Target, orotate phosphoribosyltransferase from Leptospirillum: MYRPENPFVLSSGKVSPVYLDGKKTTLGHPRAQFLIGSILFDLIEPLHPDGVGGLTLGADPISVAVSLVSGLHQCPIPSFVVRKEQKDHGTKSPIEGDLPKSGRVVVVEDVVTTGGSGMKAVQACQKGGFEVLKVISLVDREEGGRELFESAGIPFQALFTLRQFIDYDGEVRGR

Starting design, a 76-residue minibinder: MESLEKLFKDSGYSDEQLEKVSILFVIFRGYNYLEQGFESEEEKERFKKFLRELAERYKNSENARDVVKYFLEKLQ

Structure prediction before any mutation:
């Protein structure tokens, strides 16, 4: 008899094997950084954006990895950072980077839960005069973020879903 | 290794992208085990076997070999 061990989105908070903080991966493993940049560049370059970035800190290594790979392919895509709420720099916009005055950008995230952080980055970009073409995350925890972005008219894509991690755990544990 | 391909079969990845995504997925999972531990020694040995199968499946990939070596060394 076969049955997946864990179907639910972890709203209970009790599924400990599903550790989805991506920062060890995005900051700590050079092969992972290269793979992230390579995979996301393939997804982002056809959109022809003027920049790639997102809300600090989770997005920062991802956007830099994409930007680095873009330069290696001679199709440069600058990275940018959205600060959470920094006023000391005397700017109206929390966006750090060298972007044109207006344009088209892609927003990235490491892990999307409810989508609040990603939407904050989207709104900051829109206030800054940018069209947000898409939000791309490494992981979607399937906690409402996709629905939030889509209801706002923003396309959303993730490399992995929580369901995929749950299904993988079932395979490894021999359920 | 068939289970990894099944996880992503409906995602629209090319064969080249599937290799990269599969390796990246294993890195995510490997860090989870390093942070949280295994439920049993049996689970640990199954993951180590899975790592070796990944390296065999993508034996022409330097990325796969390096990642597998990294985690096998960490897991002793």
């Amino acid at each position: 008899m076969y049955r997946p061990e864990n179907p639910f989105v972890l709203s209970s908070g009790k599924v400990s094997p599903v550790y989805l903080d991506g920062k060890k991966t995005t900051l700590g493993h050079p092969r992972a950084q290269f793979l992230i940049g390579s995979i996301l560049f393939d997804l982002i370059e056809p959109l022809h954006p003027d920049g790639v970035g997102g809300l600090t800190l989770g997005a920062d290594p991802i956007s830099v990895a994409v930007s680095l790979v873009s330069g290696l392919h001679q199709c440069p895509i600058p990275s940018f950072v959205v600060r959470k709420e920094q006023k000391d720099h005397g700017t109206k916009s929390p966006i750090e980077g060298d972007l044109p005055k207006s344009g088209r950008v892609v927003v990235v995230e490491d892990v999307v839960t409810t989508g609040g952080s990603g939407m904050k980055a989207v709104q900051a970009c829109q206030k800054g005069g940018f069209e947000v073409l898409k939000v791309i995350s490494l992981v979607d925890r399937e906690e409402g973020g996709r629905e939030l972005f889509e209801s706002a008219g923003i396309p959303f894509q993730a490399l992995f879903t929580l369901r995929q991690f749950i299904d993988y755990d079932g395979e490894v544990r021999g359920r | 290794m068939e289970s990894l391909e099944k996880l992503f079969k409906d995602s629209g990845y090319s064969d080249e992208q599937l290799e990269k995504v599969s390796i990246l997925f294993v890195i995510f999972r490997g860090y989870n085990y390093l942070e949280q531990g295994f439920e049993s020694e049996e689970e640990k040995e199954r993951f180590k076997k899975f790592l070796r199968e990944l390296a065999e499946r993508y034996k022409n990939s330097e990325n796969a070999r390096d990642v597998v070596k990294y985690f096998l060394e960490k897991l002793q």

The site on the target was mostly helical. Ala32, Leu35, Ile36, Ile39, Phe160 and Phe165 formed a hydrophobic surface, bordered by Lys24, Thr25, His29 and Arg31 and by a helix carrying Gln164, Tyr168, Asp169, Val172 and Arg173. The binder laid the second of its four helices across this surface.

All structures and binding effects described here were computed, not measured. Each step was compared with the baseline, the best design up to that point.

## Step 1: positions 8, 62 and 67

With p.Phe8Ser/p.Glu62Lys/p.Val67Lys introduced, predicted affinity fell. Binder Phe8 had rested against target Phe160 and Gln164, whereas serine found no stable partner. Binder Glu62 and Val67 had engaged target Arg31, the former through a salt bridge, and the lysines largely gave up those contacts. The pose also shifted. Lost aromatic packing and positive charge near an arginine were both plausible causes. The baseline was kept.

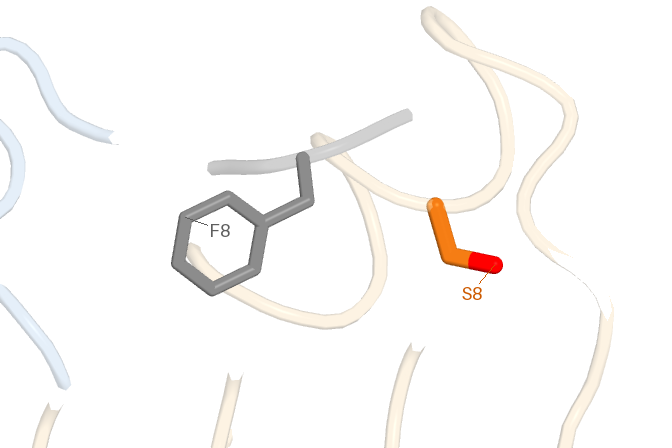
p.Phe8Ser with the old binder laid onto the new pose, old side chain gray and new orange; target residues, blue in close-ups, are too distant to appear here. These views use one predicted model apiece and draw its polar contacts as dashes; the text goes by what most predictions agree on, which may be fewer bonds.

## Step 2: positions 23, 24 and 46

The p.Ile23Trp/p.Leu24Ile/p.Arg46Phe variant showed essentially unchanged predicted binding. Binder Trp23 met target Leu35 just as isoleucine had, and binder Ile24 stayed on the hydrophobic surface. At binder position 46, a hydrogen bond to the target Arg173 backbone gave way to packing against Tyr168 and Glu171. These looked like even exchanges, and none was retained.

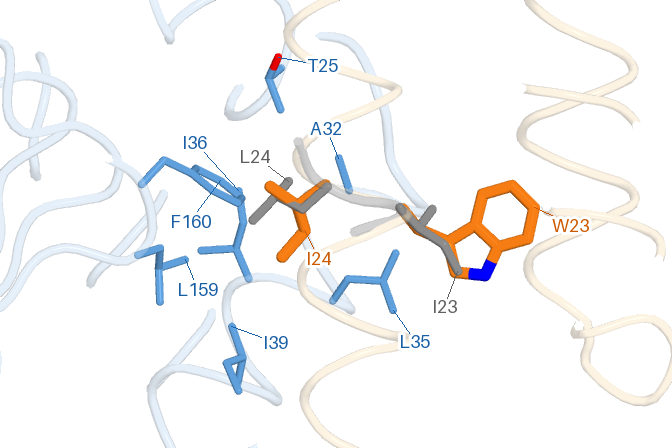
p.Leu24Ile and p.Ile23Trp, with target residues including Ala32, Leu35, Ile36 and Phe160.

## Step 3: positions 13 and 46

Were the binder to take on p.Tyr13Ala/p.Arg46Lys, the expected result would be no real change in binding. Binder Tyr13 had hydrogen-bonded to the target Leu159 backbone, while alanine only grazed target Ile39 and Leu43. Binder Lys46 lay against target Tyr168 and Asp169 instead of Val172 and Arg173. Neither original hydrogen bond seemed essential. The baseline stood.

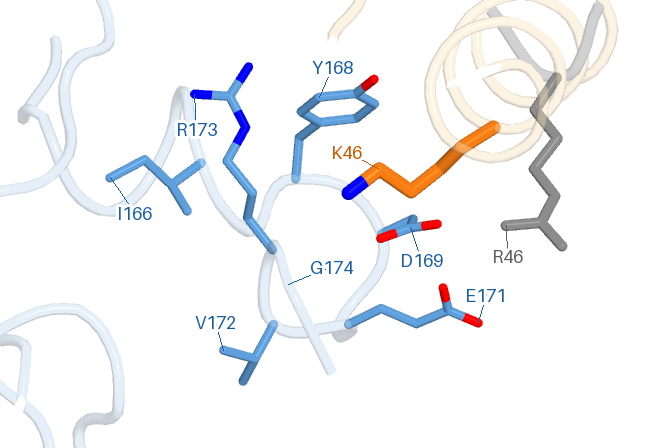
p.Arg46Lys, with target residues including Tyr168, Asp169, Val172 and Arg173.

## Step 4: positions 8, 25 and 70

The p.Phe8Ile/p.Phe25Pro/p.Tyr70Thr variant gave far poorer modelled binding. Binder Phe25 had spanned target Phe160, Gln164, Phe165 and Tyr168, but proline reached only Phe160. Binder Ile8 made no lasting contact, and Thr70 scarcely reached target His29, where tyrosine had rested. Besides the loss of aromatic surface, proline may have strained helix 2, since it cannot donate a backbone hydrogen bond. The set was discarded.

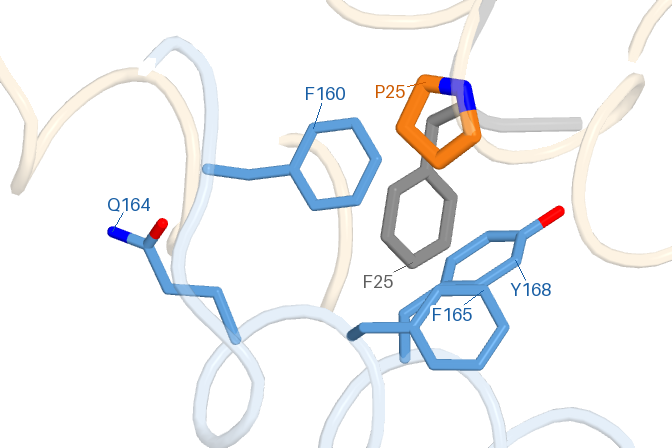
p.Phe25Pro, with target Phe160, Gln164, Phe165 and Tyr168.

## Step 5: positions 24 and 31

With p.Leu24Phe/p.Tyr31His introduced, computed affinity held steady. Binder Phe24 kept the leucine's partners and also reached target Thr25, Leu35, Ile39 and Leu138. Binder His31 stayed against target Lys24, Thr25 and His29, adding a hydrogen bond to Thr25. Some helix 1 contacts lapsed, but the contacts did not clearly explain the lack of gain. The baseline was unchanged.

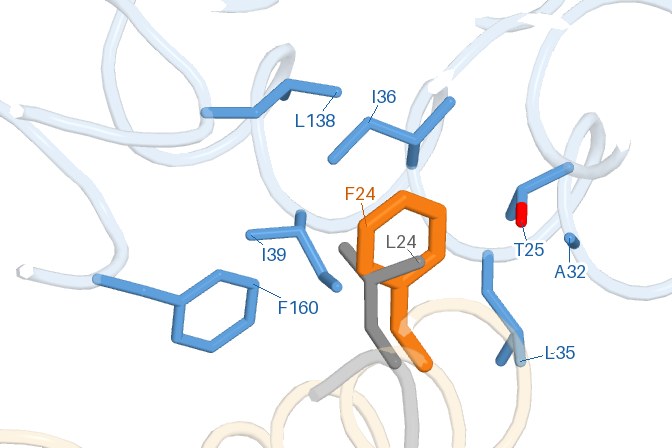
p.Leu24Phe, with target residues including Leu35, Ile36, Ile39, Leu138 and Phe160.

## Step 6: positions 31 and 66

The p.Tyr31Asp/p.Asp66Glu variant showed improved predicted binding. Where binder Tyr31 had simply leaned on the site's polar edge, aspartate formed hydrogen bonds to target Thr25 and His29 while staying beside the positively charged Lys24. Binder Glu66 still touched target Arg31 but lacked the earlier salt bridge. The polar match at position 31 was therefore the likelier source of the gain, although it was not tested alone. Both mutations entered the baseline.

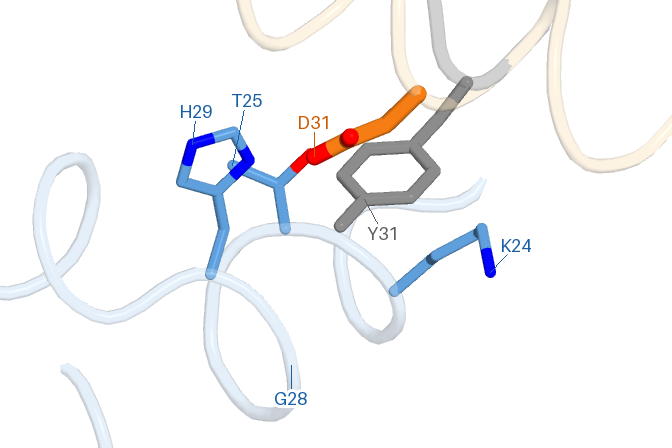
p.Tyr31Asp, with target Lys24, Thr25, Gly28 and His29.

## Step 7: positions 6, 13 and 27

Adding p.Lys6Arg/p.Tyr13Trp/p.Ile27Leu was predicted to improve binding. Binder Trp13 replaced the tyrosine's hydrogen bond with packing against target Ile39, Leu43 and Leu159, a nonpolar patch suited to a broad indole ring. Binder Leu27 kept the same target partners, His29 and Ala32, and binder Arg6 only brushed the target's C-terminal end. Elsewhere, binder Arg29 lost its salt bridge to target Asp169. Tryptophan offered the most plausible explanation, though not an isolated one. All three mutations were carried forward.

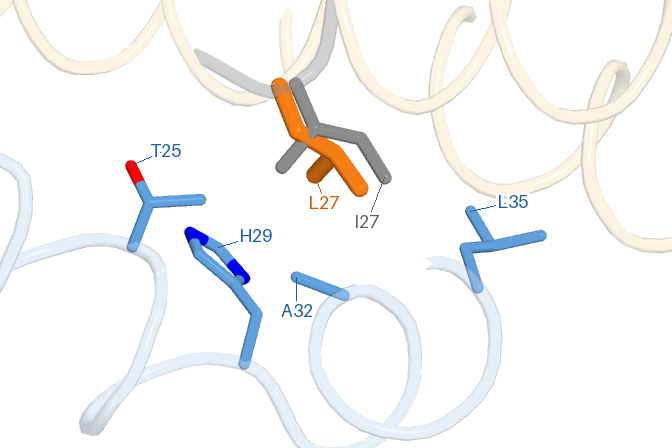
p.Ile27Leu, with target Thr25, His29, Ala32 and Leu35.

## Step 8: positions 29 and 32

The p.Arg29Met/p.Asn32Ile variant displayed better modelled binding. Binder Arg29 and Asn32 had hydrogen-bonded to the target backbone at Phe165 and Tyr19, respectively. Methionine instead lay along target Phe165, Tyr168 and Asp169, and isoleucine joined it at Phe165. Binder Tyr33 also switched its hydrogen bond from target Tyr168 to Asp169. Covering the aromatic surface with nonpolar side chains may have outweighed the lost backbone bonds. The pair joined the baseline.

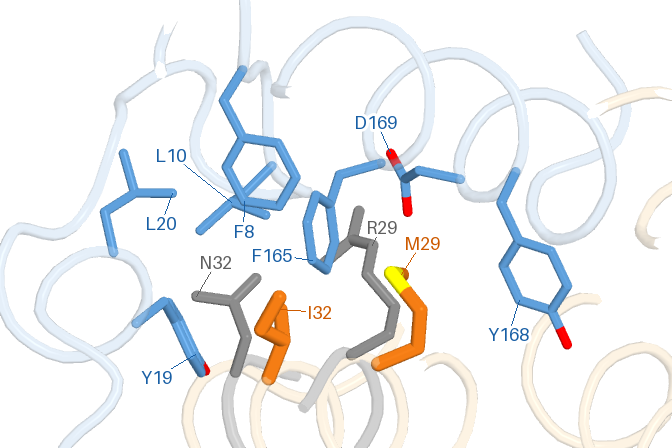
p.Asn32Ile and p.Arg29Met, with target residues including Tyr19, Leu20, Phe165, Tyr168 and Asp169.

## Step 9: positions 36 and 39

With p.Gln36Ile/p.Glu39Asp introduced, predicted affinity stayed about level. Binder position 36 only skimmed the target with either side chain. Binder Asp39 gained a salt bridge to target Arg175, but an ion pair at a chain end, probably exposed to water, may have been worth little. Neither mutation was kept.

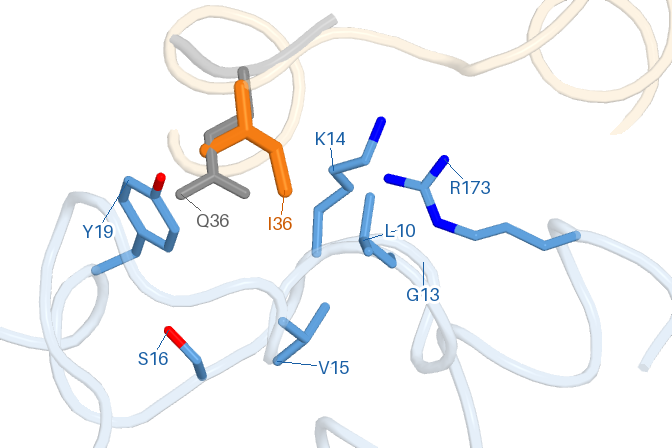
p.Gln36Ile, with target residues including Gly13, Lys14, Val15, Ser16 and Tyr19.

## Step 10: positions 6 and 63

The p.Arg6Tyr/p.Asn63Glu variant showed much the same computed binding. Neither residue at binder position 6 held a persistent contact. Binder Glu63 exchanged a hydrogen bond to target Arg31 for a salt bridge and reached Phe34, while binder Lys20 lost its hydrogen bond to target Ser38. The polar exchanges apparently balanced, and the baseline stood.

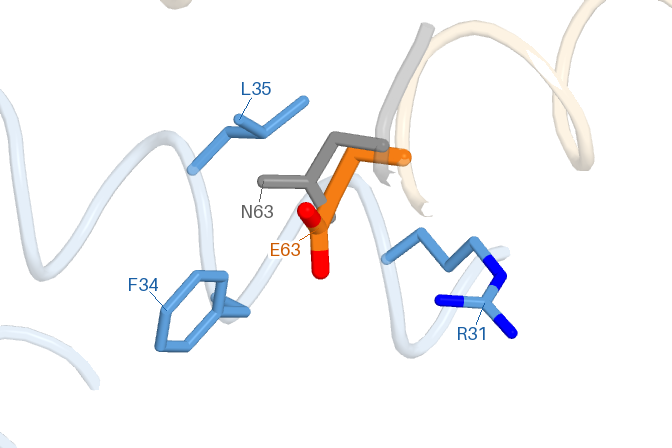
p.Asn63Glu, with target Arg31, Phe34 and Leu35.

## Step 11: positions 10, 28 and 50

Were the binder to acquire p.Asp10Gly/p.Phe28Met/p.Phe50Glu, the predicted result would be a large loss of binding. The variant could not be placed reliably on the target, so its contacts were unknown. In the baseline, binder Phe28 had met target Thr25, Phe160 and Phe165, and binder Phe50 had covered target Tyr168, Glu171 and Val172. Glutamate at position 50 could have removed packing and repelled target Glu171. Binder Asp10 had no stable target partner, but glycine might have loosened its loop. The set was dropped.

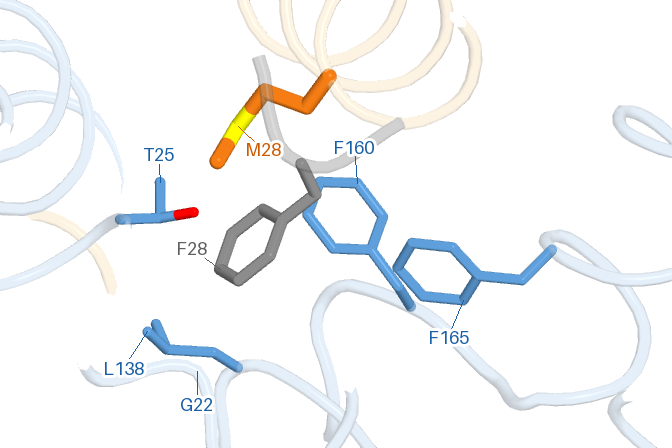
p.Phe28Met with the variant laid onto the earlier design's pose, beside target Gly22, Thr25, Leu138, Phe160 and Phe165.

## Step 12: positions 11, 26 and 28

The p.Ser11Thr/p.Val26Leu/p.Phe28Met variant left modelled binding about unchanged. Binder Met28 preserved the ring's contacts with target Thr25, Phe160 and Phe165. Binder Leu26 sat more fully against target Tyr168 than valine had, and position 11 remained disengaged. Methionine's tolerance here suggested that the loss in step 11 involved p.Phe50Glu or p.Asp10Gly. The baseline was retained.

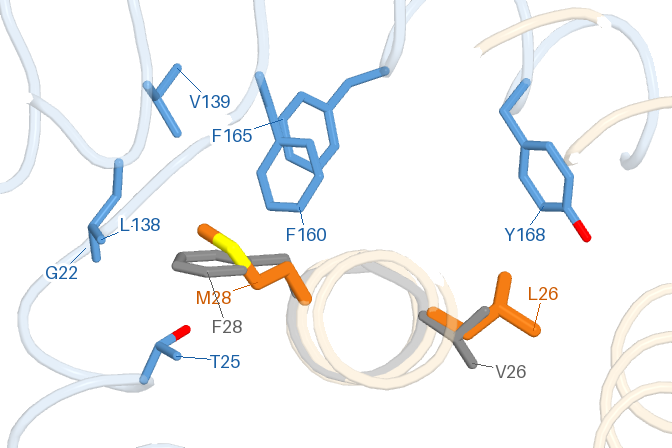
p.Phe28Met and p.Val26Leu, with target residues including Thr25, Phe160, Phe165 and Tyr168.

## Step 13: positions 20 and 28

With p.Lys20Ile/p.Phe28His introduced, computed affinity declined. Binder Ile20 still met target Leu35 and Ile39 but could not supply the lysine's hydrogen bond to Ser38. Binder His28 kept the phenylalanine's partners and added target Leu138, yet the pose shifted. The Ser38 bond had vanished without a net penalty in steps 10 and 12, so a polar ring in a largely hydrophobic pocket seemed the likelier problem. Both mutations were set aside.

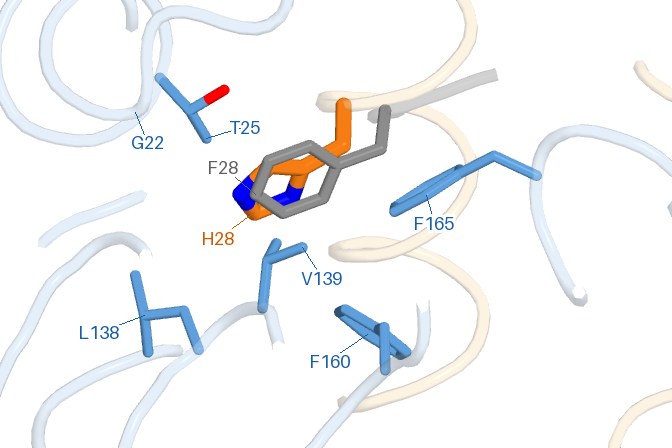
p.Phe28His, with target residues including Thr25, Leu138, Phe160 and Phe165.

## Step 14: positions 25 and 63

The p.Phe25Arg/p.Asn63Gly variant showed reduced predicted binding. Binder Arg25 held on to target Phe160 and Tyr168 but lost Gln164 and Phe165, and it brought a charge onto an aromatic surface. Binder Gly63 gave up the hydrogen bond to target Arg31 and may have made helix 4 less stable. Either mutation could have contributed, though the result echoed step 4, where binder Phe25 was also replaced. Neither was adopted.

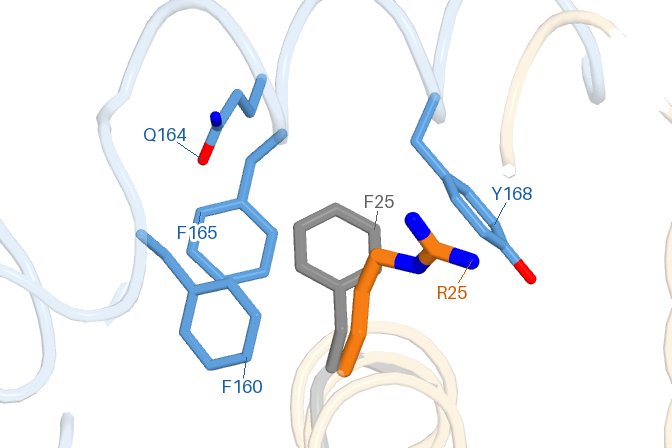
p.Phe25Arg, with target Phe160, Gln164, Phe165 and Tyr168.

## Step 15: positions 32 and 37

Taking on p.Ile32Leu/p.Gly37Thr was predicted to make no appreciable difference to binding. Binder Leu32 contacted target Val18 instead of Phe165, apparently trading one hydrophobic partner for another. Binder position 37 remained at the fringe of target Arg173. The baseline stayed in place.

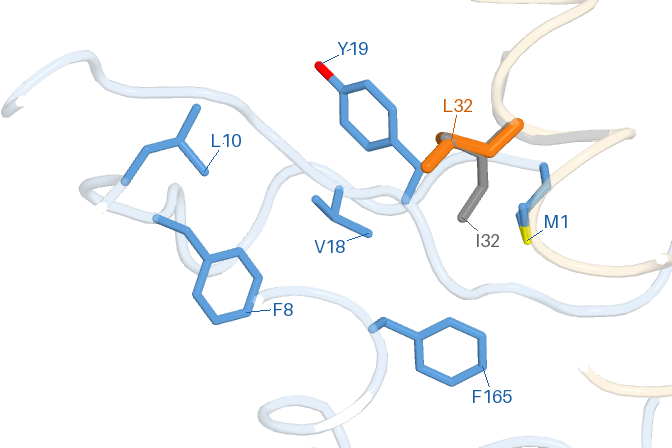
p.Ile32Leu, with target residues including Val18, Tyr19 and Phe165.

## The resulting design

The best design was the baseline set in step 8, carrying p.Lys6Arg/p.Tyr13Trp/p.Ile27Leu/p.Arg29Met/p.Tyr31Asp/p.Asn32Ile/p.Asp66Glu. Its predicted binding was far better than that of the starting design, and its interface was modelled with confidence.

Final sequence: MESLERLFKDSGWSDEQLEKVSILFVLFMGDIYLEQGFESEEEKERFKKFLRELAERYKNSENAREVVKYFLEKLQ

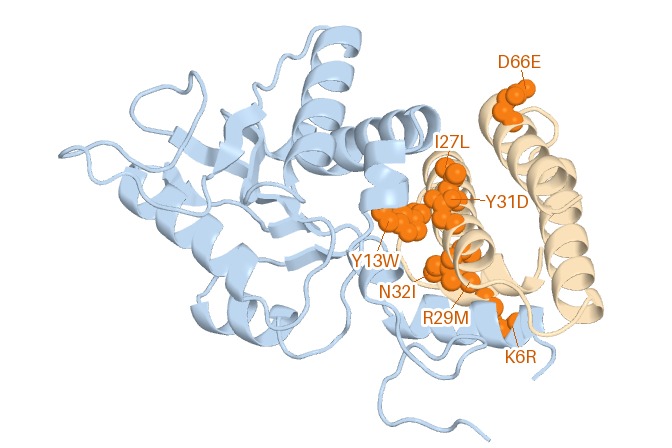
The whole final complex, with the target pale blue, the binder pale orange and the side chains that differ from the start as orange spheres.

## What the predictions favored

The predictions favored a hydrophobic face on binder helix 2, with Val21, Leu24, Phe25 and Phe28 covering the target surface around Ile39, Phe160 and Phe165. Position 25 fared best as phenylalanine, while position 24 tolerated isoleucine or phenylalanine, and position 28 tolerated methionine in one combination. Gains came with sets that extended nonpolar coverage: binder Trp13 over target Ile39, Leu43 and Leu159, and binder Met29 and Ile32 around target Phe165. Binder Phe8 and Phe50 supplied aromatic packing from the flanking helices.

At the polar edge, the favored arrangement was a short hydrogen-bond acceptor, binder Asp31, facing target Thr25 and His29, with asparagine or glutamate at binder position 63 facing target Arg31. Swaps at peripheral binder positions 11, 36, 37 and 39 brought no evident benefit.

Because mutations came in groups, individual liabilities remained inferences. The predictions argued against sets that stripped the rings from binder positions 8, 25 or 50, put proline in helix 2, placed polar or charged side chains at positions 25 or 28, or set lysines beside target Arg31.